The target was a MoaD/ThiS family protein from Nitrososphaerota, part of a family of small, ubiquitin-like sulfur carriers.

Target sequence: MRVELIGHLKSVVDKDALEVRVEGRVALIEVLRMLPEGLRDVLLKDGKLRPGFLLLLNGSDVRALSKGMETPVSDEDTLTVIPIIHGG

Starting binder, an 89-residue miniprotein: PSLEELKNKIRGALAEARKLGFGKHIVRYIENSLDNGADTVEEFELVEVGLGALLEMEEDKATPETMRVIRNLFSLIRETQRLLRVMEQ

Predicted starting complex, target first:
Amino acid sequence: MRVELIGHLKSVVDKDALEVRVEGRVALIEVLRMLPEGLRDVLLKDGKLRPGFLLLLNGSDVRALSKGMETPVSDEDTLTVIPIIHGG
Amino acid sequence: PSLEELKNKIRGALAEARKLGFGKHIVRYIENSLDNGADTVEEFELVEVGLGALLEMEEDKATPETMRVIRNLFSLIRETQRLLRVMEQ
């Protein structure tokens, strides 16, 4: 699974994107919990997504998906992580 | 111009971006926002955040032609925000 990093997130890991190996299908939130510790600390609190990020799963806003962060994802999917200044 | 006229111009610019192979997931995000009936300043501010991410992803590989398309998208989205601000007054 490709995880594309926007803005200051790139500086946390010195990369524009990461590959996360996903076997079968897992919940999207589990992919975030598999990220390097520096990214996890920026994105998550107590294993849950912090406010202030726009997440796109294959171009779809995750907040608009019926299962949200529990949306099943596979190794073929792309997540784009975009910081939002306004928390919206 | 009306909100629907501006949305149609944005759709045209997004179709051009698709032909150029530019940032397909972010292009899809913006298209979906329009198709889901975006009609508030806040929604188009979020669309602009997406467009900023598109610019960032592609600026190192962009040609003058592709950057013209991106600048046009920014102009249209900002014009839409201005229209919506007036309508909300």

The site on the target was a largely hydrophobic strand surface (I6, L54, L56, I82) bordered by loop residues G7, N58 to D61 and I84, and by helical K10. The binder faced it with helices 2 and 3. All structures and binding effects here were computed, not measured.

## Mutant 1: M57S

Binder M57, on helix 3, rested against target I6. The M57S variant was predicted to bind far worse than the starting design. It could not be placed reliably on the target, perhaps because short, polar serine left I6 uncovered.

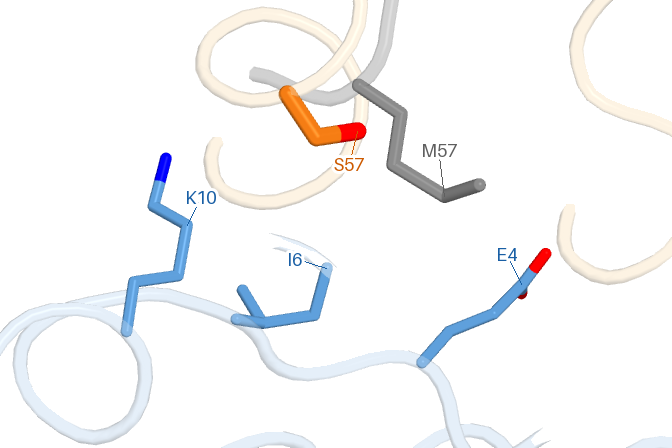
M57S overlaid on the earlier pose near target E4, I6 and K10, with the old side chain gray, the new one orange and target residues blue. These views use one predicted model apiece and draw its polar contacts as dashes; the text follows the consensus of the predictions, so the two can differ.

## Mutant 2: I26Y

Binder I26, on helix 2, only grazed target L56. Carrying I26Y, the binder fell far behind the start in predicted binding. Its position became uncertain; the bulky ring may have crowded the interface or the binder's own helices.

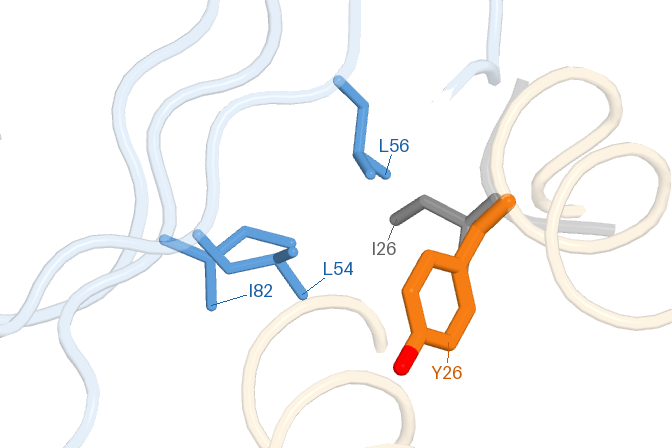
I26Y overlaid on the earlier pose near target L54, L56 and I82.

## Mutant 3: Y29G

Binder Y29, on helix 2, lay against target L54, L56 and D61. The Y29G variant lost much of its predicted affinity. No dependable binding mode emerged, probably because glycine removed the ring covering those leucines, and it also tends to destabilize helices.

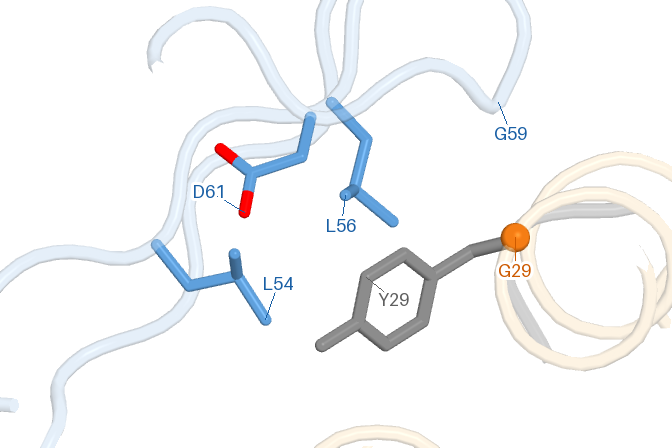
Y29G overlaid on the earlier pose near target L54, L56, G59 and D61.

## Mutant 4: E56K

Binder E56, on helix 3, formed a salt bridge with target K10 and a hydrogen bond to the backbone of target G7. The modelled interaction suffered with E56K. Both links gave way to a backbone hydrogen bond with K10, which apparently could not make up for them.

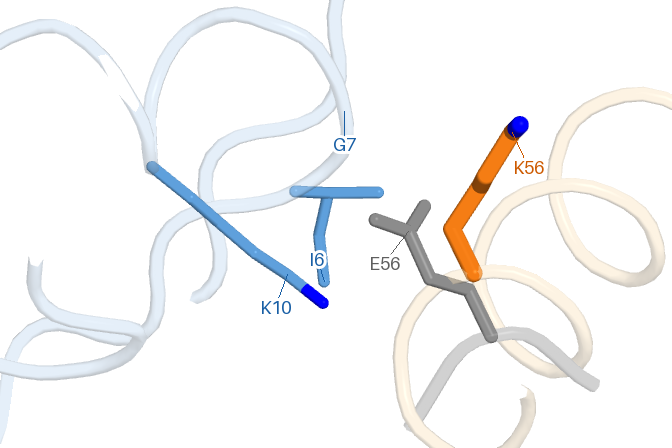
E56K beside target I6, G7 and K10.

## Mutant 5: E16L

Binder E16, on helix 1, had no consistent contact with the target. Predicted binding of E16L fell far short of the starting design. The model could not settle on a placement, a result the contacts do not explain.

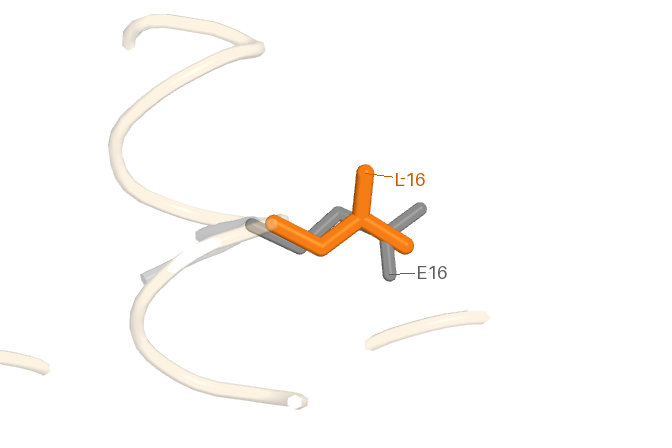
E16L overlaid on the earlier pose, with no target residue close enough to draw.

## Mutant 6: R28T

Binder R28, on helix 2, hydrogen-bonded to the backbone of target N58 and leaned on target G59. With R28T, the binder outperformed the start in predicted binding and became the best design so far. Threonine kept the G59 contact without the hydrogen bond. A compact side chain may fit this loop more easily than long, flexible arginine.

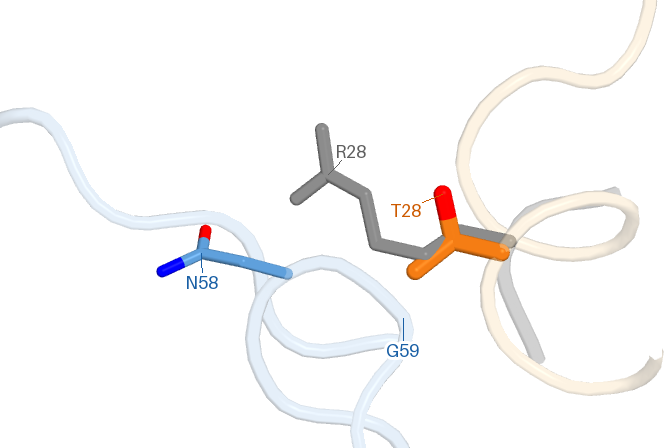
R28T beside target N58 and G59.

## Mutant 7: E56H

In the new R28T background, binder E56 was swapped again, giving up the carboxylate that engaged target G7 and K10. The E56H variant lost a great deal of computed affinity. Histidine touched and hydrogen-bonded to K10, but the salt bridge and G7 bond were gone, as was a backbone hydrogen bond between binder Y29 and target G59. Reaching K10 without a negative charge seemed insufficient.

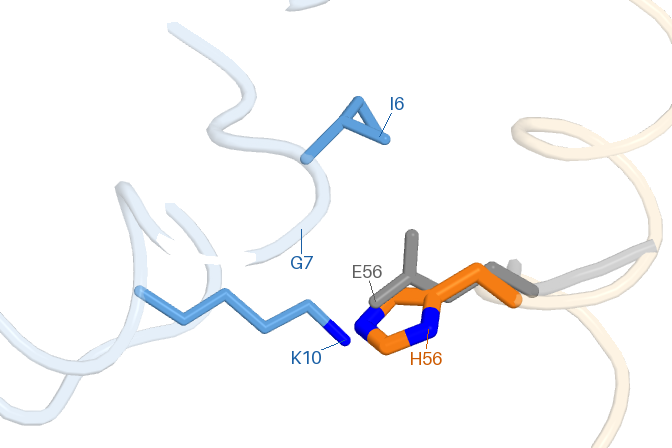
E56H beside target I6, G7 and K10.

## Mutant 8: M57R

This swap put arginine in place of binder M57, which contacted target I6. The predicted interaction suffered badly, and the binder's placement was unreliable. Arginine has the length serine lacked, so the two results together suggest that hydrophobic character mattered here.

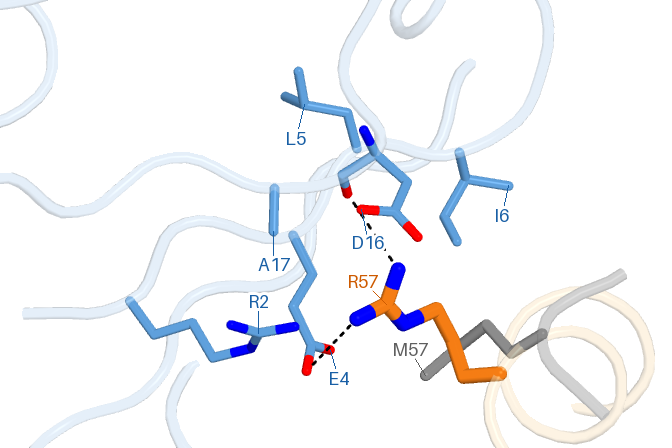
M57R near target E4, L5 and I6.

## Mutant 9: T28Y

Binder T28 sat against target G59. The T28Y variant's modelled binding was far below that of the best design so far. It had no well-defined docking position, possibly because the ring was too large to sit so near the loop's backbone.

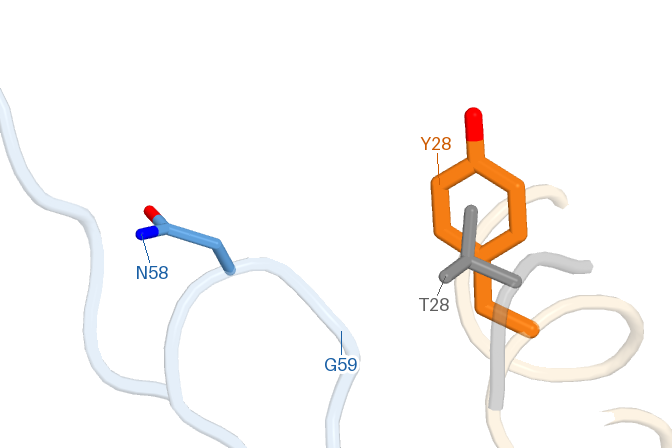
T28Y beside target N58 and G59.

## Mutant 10: T28D

Here aspartate replaced binder T28 opposite target G59. This binder was expected to bind far more weakly than the best design so far. Aspartate only brushed G59. Small size was apparently not enough: it lacks threonine's methyl group, and its charge may sit poorly near backbone carbonyls.

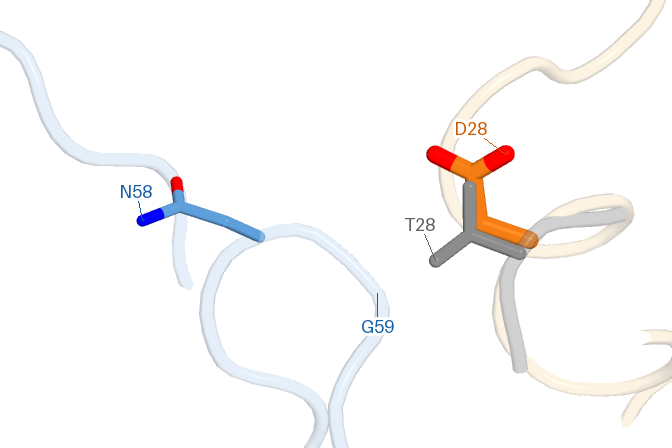
T28D beside target N58 and G59.

## Mutant 11: H25T

Binder H25, on helix 2, nestled against target N58 and T78. The H25T variant's predicted affinity dropped sharply. Threonine made only glancing contact with target G59, and the interface rearranged. Binder N32 gained a hydrogen bond to target S60, while binder L54 and M57 met target L56 and E4, respectively. However, binder Y29 lost its G59 bond and D61 contact, and binder V49 left target I84. The histidine ring may have held the binder in register.

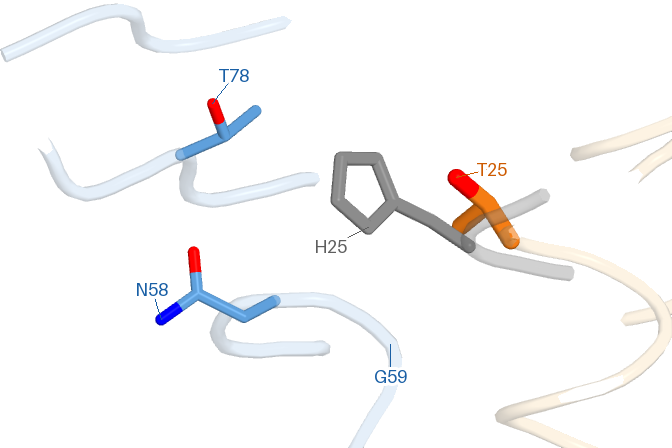
H25T beside target N58, G59 and T78.

## Mutant 12: L46I

In the best design so far, binder L46 on helix 3 touched target L54 and I84. The computed interaction was much poorer with L46I. Isoleucine kept I84 but lost L54, suggesting that branching nearer the backbone gave the wrong shape to span both.

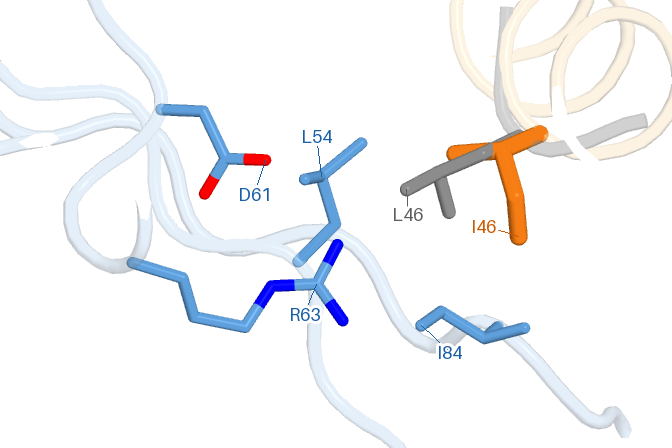
L46I beside target L54, D61, R63 and I84.

## Mutant 13: E56I

Isoleucine replaced binder E56, the partner of target G7 and K10. Predicted binding of E56I trailed the best design so far by a wide margin. No trustworthy arrangement was found, presumably because a hydrocarbon side chain can supply neither polar link.

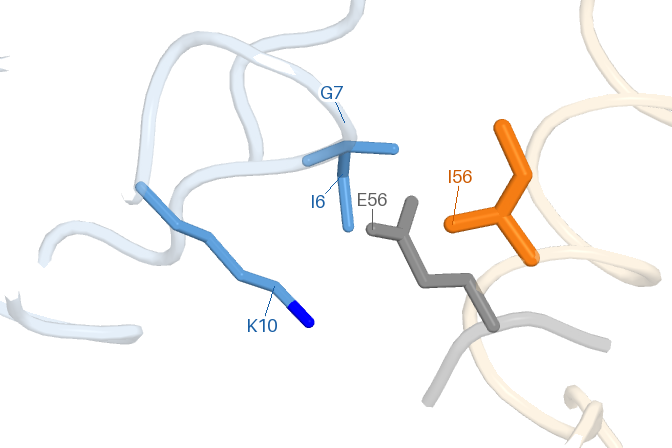
E56I beside target I6, G7 and K10.

## Mutant 14: E56Q

Glutamine kept the shape of binder E56 but removed the charge that paired with target K10. Carrying E56Q, the binder did far worse in modelled binding, and its placement was uncertain. This points to the carboxylate itself, though charge alone cannot explain why lysine had cost less in the starting background.

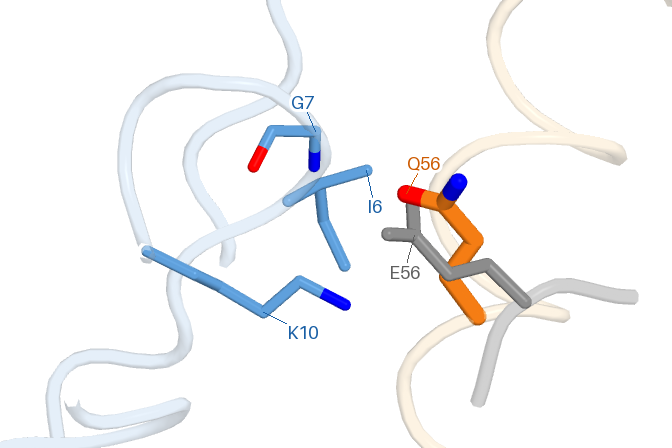
E56Q overlaid on the earlier pose near target I6, G7 and K10.

## Mutant 15: A53I

Binder A53, on helix 3, was tucked against target I6 and I82. The A53I variant lost heavily in predicted affinity and could not be docked with confidence. Alanine probably filled the available space already, so a larger group would push the helix away.

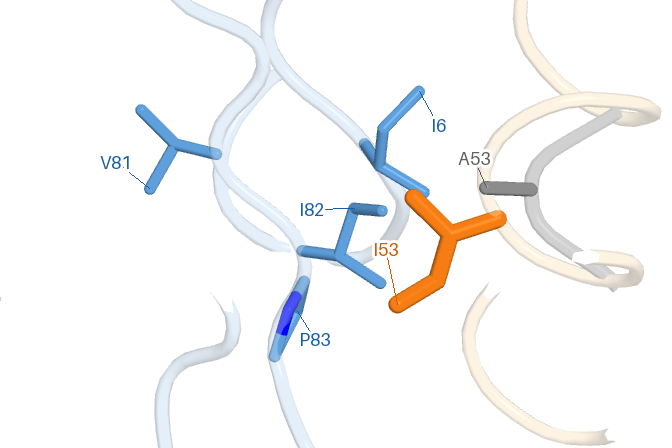
A53I beside target I6, V81, I82 and P83.

## Mutant 16: Y29I

Binder Y29 covered target L54, L56 and D61, and its backbone hydrogen-bonded to that of target G59. The modelled interaction deteriorated greatly with Y29I. No clear binding geometry remained, suggesting that a branched hydrophobic group could not stand in for a broad, flat ring.

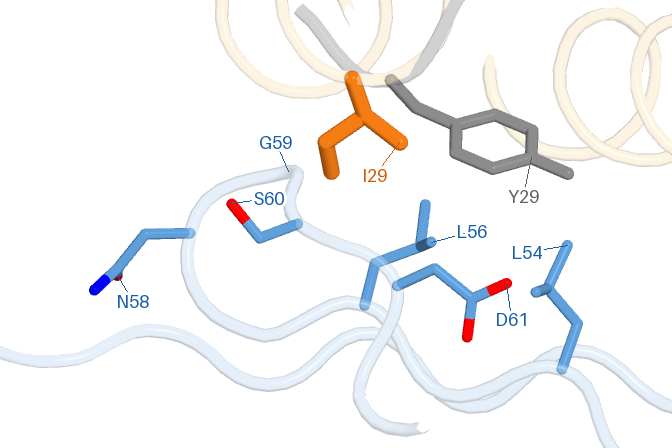
Y29I overlaid on the earlier pose near target L54, L56, G59 and D61.

## Mutant 17: L46K

Lysine replaced binder L46, which spanned target L54 and I84. The L46K variant was predicted to bind far less well than the best design so far. Its location on the target was unresolved. Burying a charge among hydrophobic residues, near positive target R63, was likely costly.

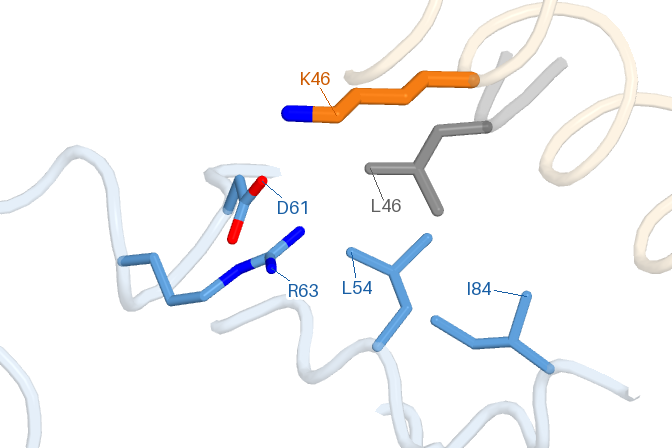
L46K beside target L54, D61, R63 and I84.

## Mutant 18: Y29F

This swap removed the hydroxyl from binder Y29, whose ring met target L54, L56 and D61. With Y29F, the binder far outperformed the best design so far in predicted binding and took its place. Phenylalanine kept those contacts and the backbone bond to target G59. Binder H25 also gained contact with G59, and binder E56 with target I6. Without a hydroxyl to strip of water, the ring may have seated more snugly.

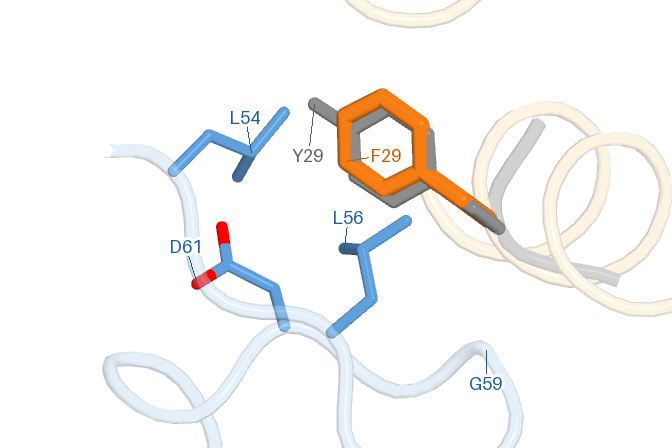
Y29F beside target L54, L56, G59 and D61.

## What this target wants

The overall best was R28T+Y29F, with a confidently modelled interface and far better predicted binding than the start.

Final sequence: PSLEELKNKIRGALAEARKLGFGKHIVTFIENSLDNGADTVEEFELVEVGLGALLEMEEDKATPETMRVIRNLFSLIRETQRLLRVMEQ

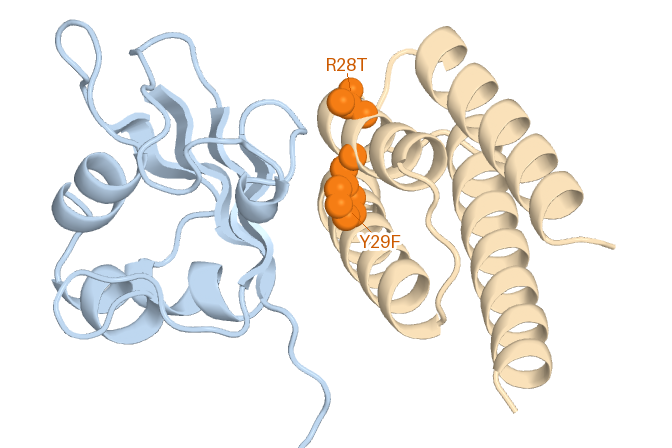
The whole final complex, with the target pale blue, the binder pale orange and the side chains changed by R28T+Y29F as orange spheres.

On binder helix 2, the predictions favored an aromatic ring at 29 over target L54 and L56, preferably without a hydroxyl. They also favored compact, neutral threonine at 28 against target G59, histidine at 25 against target N58 and T78, and isoleucine over tyrosine at 26.

On helix 3, they favored a closely fitted hydrophobic face: leucine at 46 spanning target L54 and I84, small alanine at 53 against target I6 and I82, and methionine at 57 on I6. Binder V49 also contacted I84 but was never swapped. Position 56 did best with glutamate, which engaged both target K10 and the G7 backbone.

The predictions argued against extra bulk in tight spots, polar or charged groups on the hydrophobic face, and losing the ring at 29 or the acid at 56. Even conservative swaps and distant positions deserve checking, since L46I, E56Q and E16L all sharply reduced predicted binding.